# A minibinder on a Sel1 repeat protein

The starting design was a helical minibinder of 92 residues, set against a Sel1 repeat family protein from Burkholderiales. Nothing was measured in the laboratory: the structures and binding effects were all computed predictions.

Target sequence: MLLSSGMEDEAIKMTRKAAIRGSLAAQVRLARFGEAAGISHEESDRIVDQAEVEIHEDDATAHWALWGAYDLLLGSCEYEERSRRCLAHLEAFARITGDPQAVFAVGVNYAYGRIGVESSIEQAVDWFYCAAALGHPEAMRAIRKVRNA

Starting design: MYLISMKLKNILYDYYYEQLKKYKKNKKITKDLKKKVRKILILIYEFDETGDPKLFFKIIKKALKLMSKGNKKYVKLIIDIFKEFIEEIKNQ

Predicted complex (target, then binder):
């Protein structure tokens, strides 16, 4: 979480070091930096595409990184596929870690849907109840909101 | 607030894809479009983390500026999201 240009350069340096050591998550994060890290748009897409092929299903940090990358329109896949992959990686991260914010975010995705991912109020409510059980402060309010829509 | 930001992202994604199909033969235009869209997405990400209404208003302003030259439906959709946000604040 570096907030200045000097901190951004340090974050890139740290990310590159981890990527060289084989961290798939770091490779994807580096692609998200893009031109700031000397990586073209085309190369960023290639890195994301390769990471999608190489990811191990238990690699939570890689799932989180890919979710963020697809959310920022990286990757060469079509729009519907990108949306599907985006949600799938978020779900994987949420299931592996139990992170309350990630669980809540999955619920929101089901509540509104995305192109390529059909909405489901029933699934949204299930995920929101899980988020509430994990202590997420907005989960119960979200349930009320989606039921009243 | 994440529900409102998700709706906003979906509108932005739809706009982006529509424009991409329209200008797919012009790499300069599509590259510039992607950069503009990503800047707004990053601001939405910051809004999701902070809840700062000033960021939301900045996002709406940038989204309207980006989409004002396109299909008028996107402007209406963005205005509707803005109205929903205002109602959300008033009910808190």
């Amino acid at each position: 979480m570096l907030l200045s240009s000097g901190m951004e350069d340090e974050a890139i340096k740290m990310t590159r070091k981890a990527a060289i050591r084989g961290s798939l998550a770091a490779q994807v994060r580096l692609a998200r930096f893009g031109e700031a890290a000397g990586i073209s748009h085309e190369e960023s897409d290639r890195i994301v595409d390769q990471a999608e092929v190489e990811i191990h299903e238990d690699d939570a940090t890689a799932h989180w990184a890919l979710w963020g990358a697809y959310d920022l329109l990286l990757g060469s896949c079509e729009y519907e596929e990108r949306s599907r992959r985006c949600l799938a990686h978020l779900e994987a991260f949420a299931r592996i870690t139990g992170d309350p914010q990630a669980v809540f975010a999955v619920g929101v995705n089901y509540a509104y849907g995305r192109i390529g991912v059909e909405s489901s109020i029933e699934q949204a409510v299930d995920w929101f109840y899980c988020a509430a059980a994990l202590g997420h402060p907005e989960a119960m309010r979200a349930i009320r909101k989606v039921r009243n829509a | 607030m994440y529900l409102i930001s998700m709706k906003l992202k979906n509108i932005l994604y739809d706009y982006y894809y529509e424009q991409l199909k329209k200008y797919k033969k012009n790499k300069k235009i599509t590259k510039d479009l992607k950069k503009k869209v990503r800047k707004i997405l990053i601001l939405i990400y910051e809004f999701d983390e902070t809840g700062d209404p000033k960021l939301f208003f900045k996002i709406i302003k940038k989204a309207l500026k980006l989409m004002s030259k396109g299909n008028k439906k996107y402007v209406k959709l963005i205005i509707d999201i803005f109205k929903e946000f205002i109602e959300e604040i008033k009910n808190q």

Binder helix 1 ran from the target's F104, V108 and Y112 across to its D71, L73 and Y79. Helix 2 covered target L72 and L73 and formed a salt bridge with D45, while glutamates on helix 4 paired with target R141 and K145. Each round made replacements in the reference, meaning the best design so far, and was judged against it.

## Along helices 1 and 2

Round 1 changed Y to H at position 13 and K to R at position 34, and predicted affinity was higher. On helix 1, the smaller H13 retained tyrosine's hydrogen bonds to target D71 and bonded to Y79 in place of R114. On helix 2, R34 preserved lysine's links to target D45 and the L73 backbone. Either replacement could have been responsible, and both entered the reference.

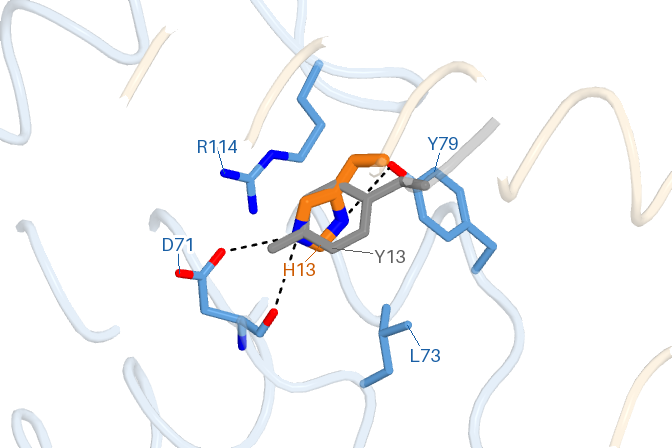
Y to H at position 13 is shown with the old side chain gray, the new one orange, and target D71, L73, Y79 and R114 blue. Here and below, any dashes link polar atoms that lie close in one sampled model; the text counts only contacts that most of the models share.

In round 2, Y to W at position 2 and L to R at position 3 left predicted binding about the same. Binder Y2 had rested on target F104 and A105, and L3 on V108, Y112 and K145. W2 found no lasting partner, and R3 put a positive charge near target K145. The contacts did not explain why this cost so little. Neither replacement was kept.

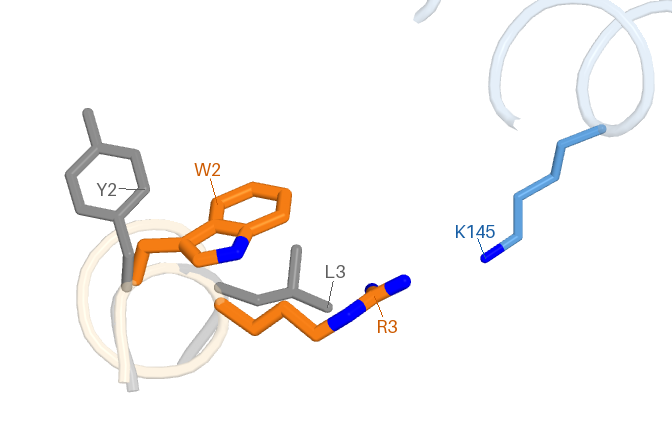
Y to W at position 2 and L to R at position 3 appear near target K145, with the old binder overlaid on the new pose.

## Helix 2 and the glutamates of helix 4

Round 3 brought R to P at position 38 and E to I at position 88, with much weaker predicted binding. Binder R38 had lain along target L72, L73 and L74, hydrogen bonding to the L72 backbone; proline only grazed L72 and may have distorted helix 2. Uncharged I88 gave up the salt bridges to target R141 and K145. The pair was dropped.

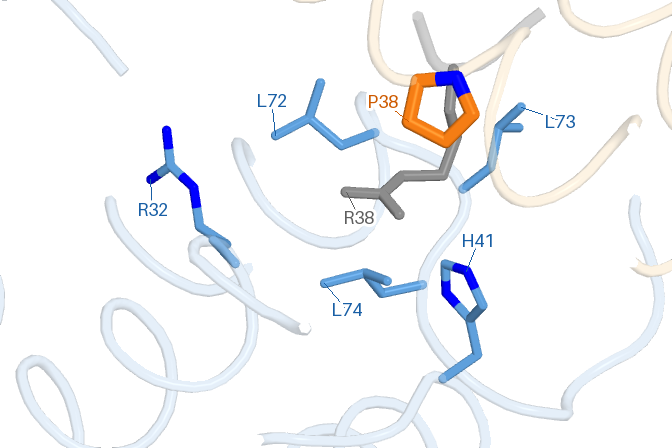
R to P at position 38 is drawn with target R32, H41, L72, L73 and L74.

After L to Q at position 41 and E to M at position 84 in round 4, predicted affinity was far lower, and the reference stood. Binder L41 had covered target L72 and L73, and E84 had paired with K145. The variant could not be placed reliably, so its contacts were unknown. A polar amide may have suited the leucine patch poorly, and methionine could not form a salt bridge.

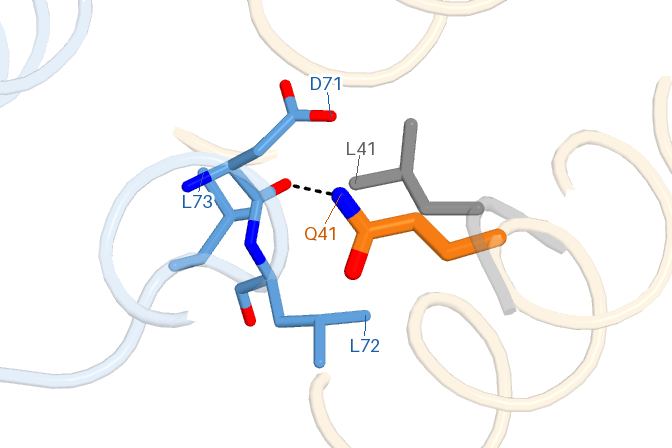
L to Q at position 41 is shown beside target D71, L72 and L73.

Round 5 tried L to F at position 41 with E to D at position 88, and predicted binding weakened. The bulkier F41 lay against target D71 and L72, leaving L73, while the shorter D88 still reached target R141 and K145. Leucine perhaps fitted the patch better, although its effect was not isolated. Both replacements were discarded.

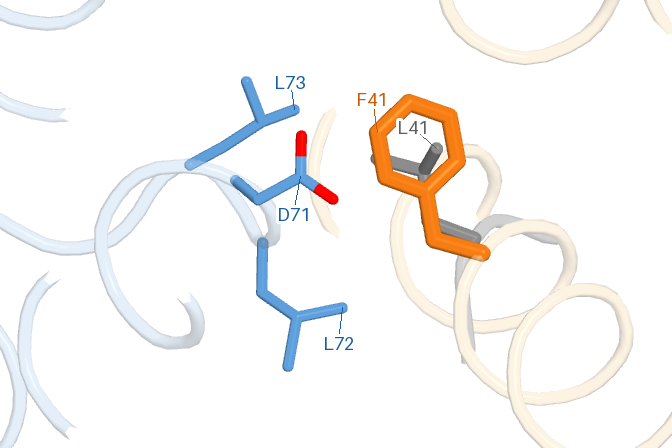
L to F at position 41 appears with target D71, L72 and L73.

## The surfaces around target V108 and Y79

In round 6, M to F at position 6 and V to I at position 37 gave stronger predicted binding. In the reference, M6 touched only target V108, whereas F6 spread across V108, N109, Y112 and R114. I37 sat on target L73, as valine had. The broad ring plausibly filled the space beneath helix 1 better, though the larger I37 may also have helped. This design became the reference.

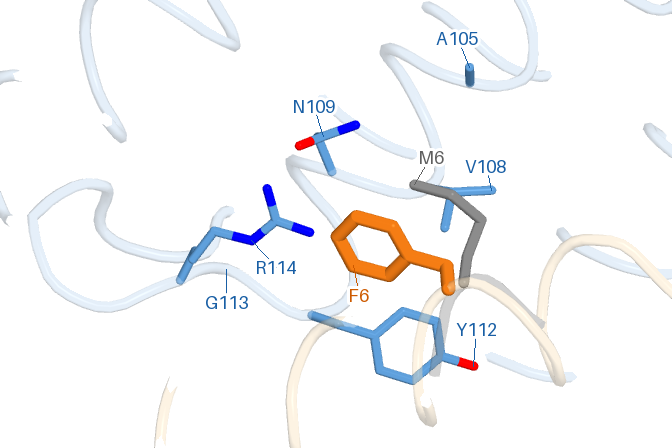
M to F at position 6 is shown among target A105, V108, N109, Y112, G113 and R114.

Round 7 changed K to F at position 7 and Y to W at position 17, lowering predicted affinity. Both helix 1 positions kept their packing partners: target Y112 for position 7, and Y79 and I115 for position 17. The added aromatic bulk thus found nothing new, and binder E88 lost its salt bridge to target R141, a possible cause of the decline. The reference was retained.

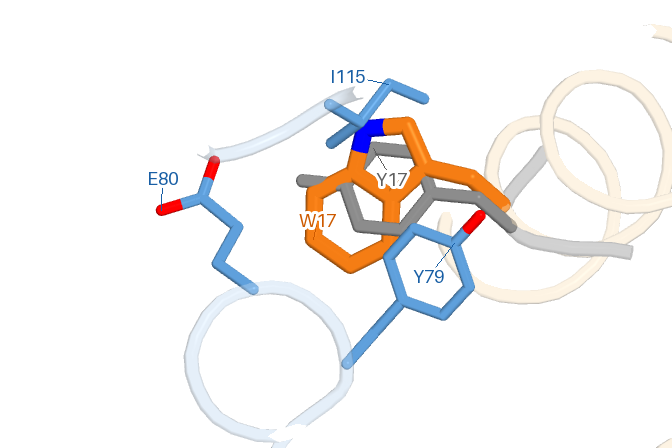
Y to W at position 17 is drawn beside target Y79, E80 and I115.

With F to I at position 6 and R to M at position 38, round 8 had weaker predicted binding and was set aside. I6 touched target A105 and V108 but lacked the ring's reach. M38 merely brushed the target's leucines, losing arginine's hydrogen bonds to H41 and the L72 backbone. Either loss could have mattered.

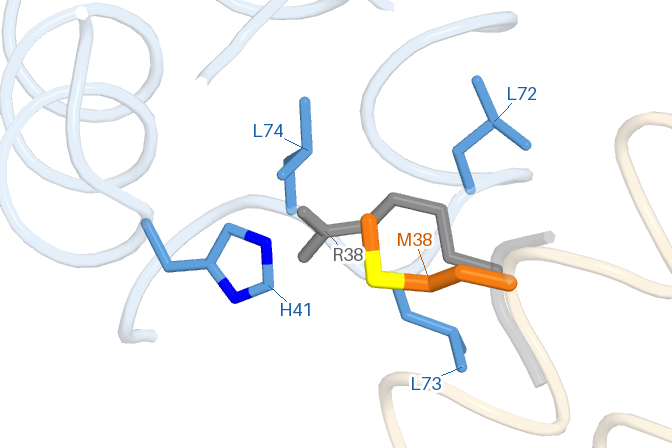
R to M at position 38 appears with target H41, L72, L73 and L74.

Round 9 made Y to F at position 16 and E to A at position 49, and predicted affinity was essentially unchanged. F16 lay on target L73 and Y79 just as tyrosine had, suggesting that the hydroxyl was dispensable. Position 49, on helix 2, had no persistent target contact in either form. Neither replacement was carried forward.

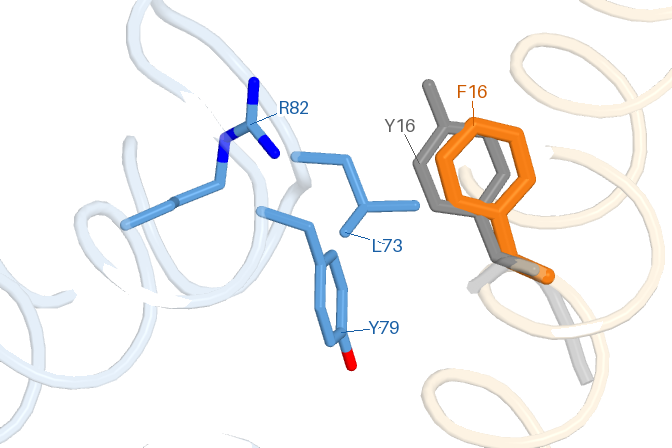
Y to F at position 16 is shown near target L73, Y79 and R82.

## Side chains facing the target backbone

Round 10 introduced I to K at position 42 and D to N at position 48, and predicted affinity rose. On helix 2, K42 kept isoleucine's packing against target L72 and added a hydrogen bond to the R32 backbone. Lysine can do both because its hydrocarbon stem ends in an amino group. Position 48 had no steady partner before or after, though removing its charge may have contributed. Both replacements joined the reference.

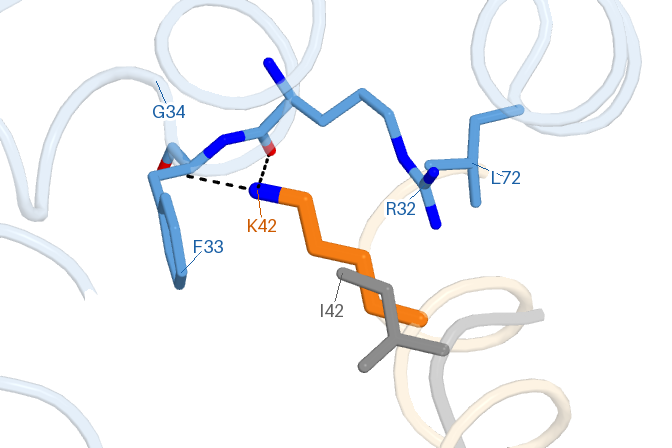
I to K at position 42 is drawn with target R32, F33, G34 and L72.

In round 11, N to Q at position 10 and K to Y at position 35 weakened predicted binding. Binder N10, midway along helix 1, had bonded to target R114 and the G113 backbone; the longer Q10 kept G113 but exchanged R114 for the Y112 backbone. Y35 rested on target H41 much as lysine had. The pair was not adopted.

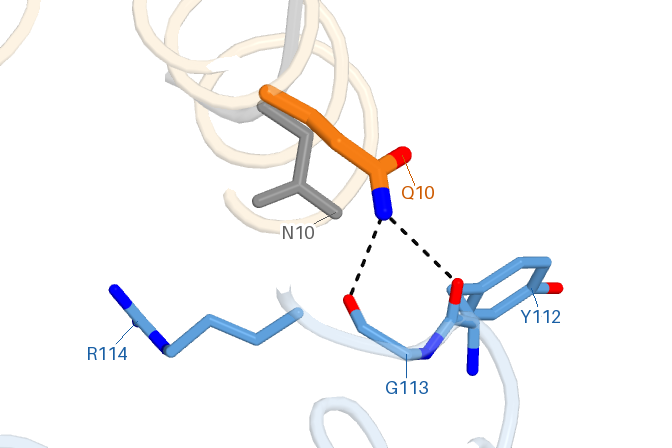
N to Q at position 10 appears beside target Y112, G113 and R114.

Round 12 repeated N to Q at position 10, now with I to V at position 89, and predicted affinity was again lower. Q10 made the same exchange, while position 89 on helix 4 had no regular target contact either way. In both rounds binder H13 also lost its packing against target R114, so glutamine's extra length was the likely shared cause. The reference kept N10 and I89.

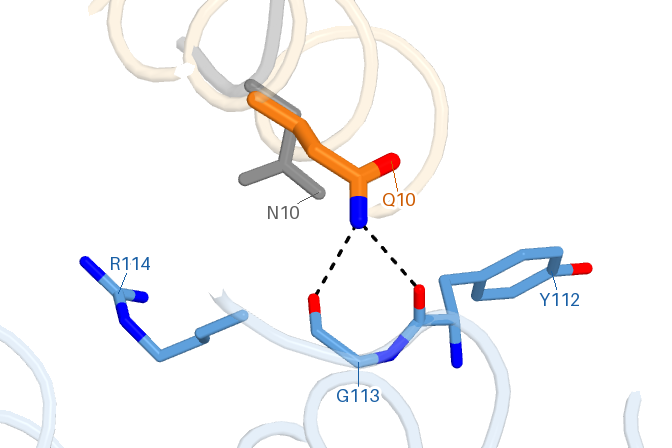
N to Q at position 10 is shown in this variant with target Y112, G113 and R114.

Round 13 combined R to M at position 34 with K to R at position 42; predicted binding was much weaker. R42 reproduced lysine's contacts. M34 still touched target L73 but lost the D45 salt bridge and the hydrogen bonds to the L73 and G75 backbone. This pointed to the missing charged group at position 34 as the main cost. Neither replacement was kept.

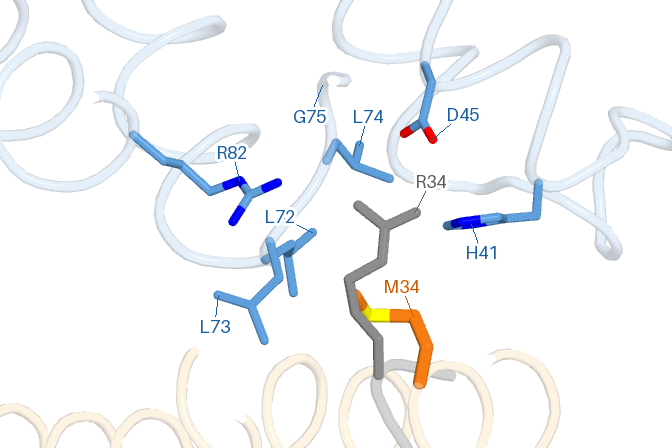
R to M at position 34 is drawn among target H41, D45, L72, L73, L74, G75 and R82.

## Helix 1 between target F104 and D71

In round 14, H to K at position 13 and L to I at position 55 left predicted affinity about level, so the reference stayed. K13 preserved the hydrogen bond to the target's D71 backbone and added a salt bridge to its side chain, perhaps offset by the nearby positive charge of target R114. Position 55, on helix 3, engaged the target in neither form.

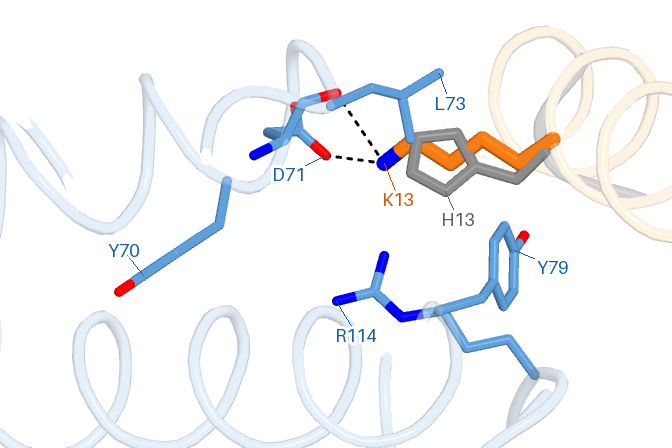
H to K at position 13 appears with target Y70, D71, L73, Y79 and R114.

Round 15 changed Y to F at position 2 and E to K at position 84, and predicted affinity fell. Binder F2 still covered target F104, A105 and V108 but had no hydroxyl to bond with N109. E84 had only skimmed target K145, and K84 found no stable partner. The lost bond or the charge reversal near a basic patch could have been responsible. Both replacements were dropped.

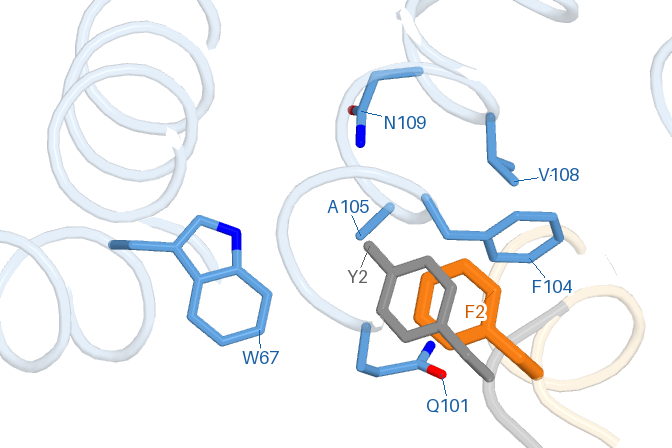
Y to F at position 2 is shown with target W67, Q101, F104, A105, V108 and N109.

F to L at position 6 and E to D at position 88, in round 16, made predicted binding far weaker. L6 touched target A105 and V108, where the ring had reached V108 and N109, and D88 kept the salt bridge to target R141. Binder H13, R34 and K42 also lost contacts, suggesting a wider shift, since the local changes seemed small for so large a decline. The variant was discarded.

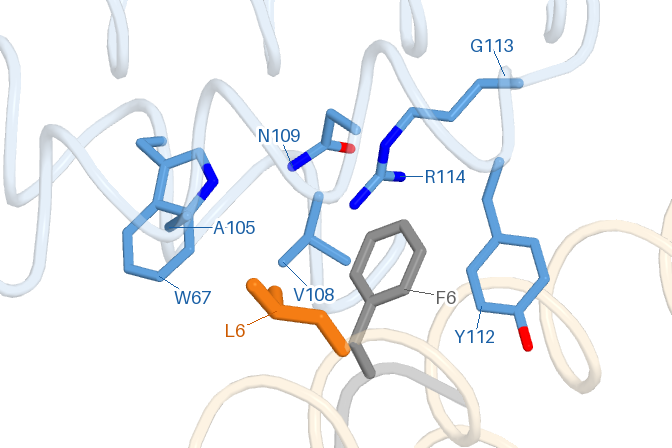
F to L at position 6 is drawn among target W67, A105, V108, N109, Y112, G113 and R114.

Round 17 paired H to V at position 13 with K to E at position 35, giving much lower predicted affinity. Binder H13 had nestled among target D71, L73, Y79 and R114, bonding to Y79 and the D71 backbone. Short, nonpolar V13 scarcely reached L73. E35 stayed on target H41 and gained a hydrogen bond to it, making position 13 the likelier cause. The reference was unchanged.

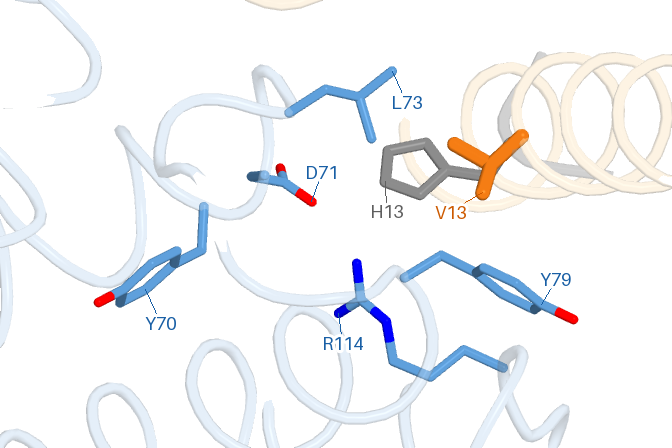
H to V at position 13 appears beside target Y70, D71, L73, Y79 and R114.

Round 18 made M to Y at position 1 and H to E at position 13, and predicted binding was far weaker. At the binder's tip, methionine had only brushed target E138, and tyrosine held no contact. E13 formed a salt bridge with target R114 but lost histidine's hydrogen bonds and placed a negative charge beside D71, which probably outweighed the new pairing. Neither replacement was retained.

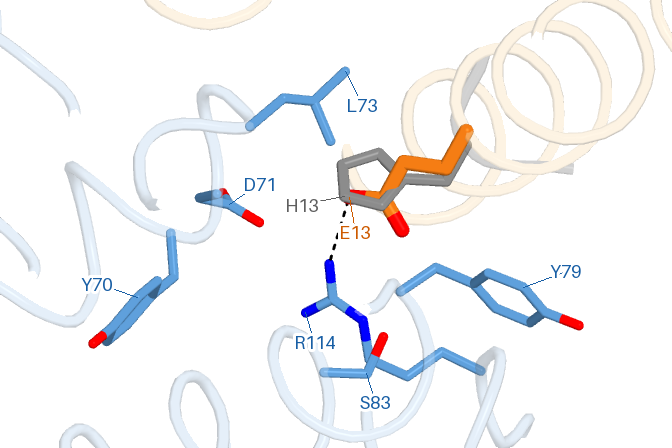
H to E at position 13 is shown with target Y70, D71, L73, Y79, S83 and R114.

## The whole interface

The best design overall came from round 10, with a confidently modelled interface and much higher predicted affinity than the start. It carried H13 and R34 from round 1, F6 and I37 from round 6, and K42 and N48 from round 10.

Final design: MYLISFKLKNILHDYYYEQLKKYKKNKKITKDLRKKIRKILKLIYEFNETGDPKLFFKIIKKALKLMSKGNKKYVKLIIDIFKEFIEEIKNQ

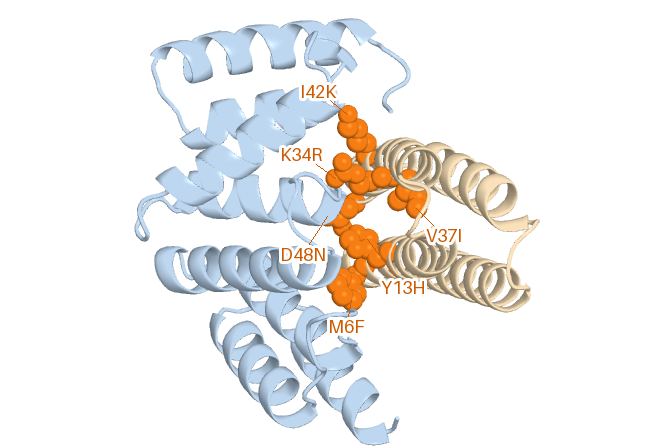
The final complex is shown with the target pale blue, the binder pale orange, and side chains that differ from the start as orange spheres.

Because replacements came in pairs, the preferences at single positions remained inferences. On helix 1, the predictions favored phenylalanine at position 6 over target V108 and N109, and a short amide at position 10 facing G113 and R114. Position 13 appeared to need a hydrogen bond donor that reached the target's D71 backbone, with histidine and lysine performing comparably. Aromatic rings at positions 16 and 17 covered target Y79.

On helix 2, the predictions favored aliphatic side chains at positions 37 and 41 against the target's L72 and L73 patch. Around them belonged long, basic residues able both to pack and to bond to exposed backbone: arginines at 34 and 38 near target D45, and lysine at 42 near R32. On helix 4, glutamate was preferred at position 88, opposite target R141.

The predictions argued against valine or an acid at position 13, branched aliphatic residues at 6, glutamine at 10, a polar or aromatic residue at 41, and removing the arginines at 34 and 38. Overall, they favored closely fitted hydrophobic packing bordered by hydrogen bonds to the target's backbone.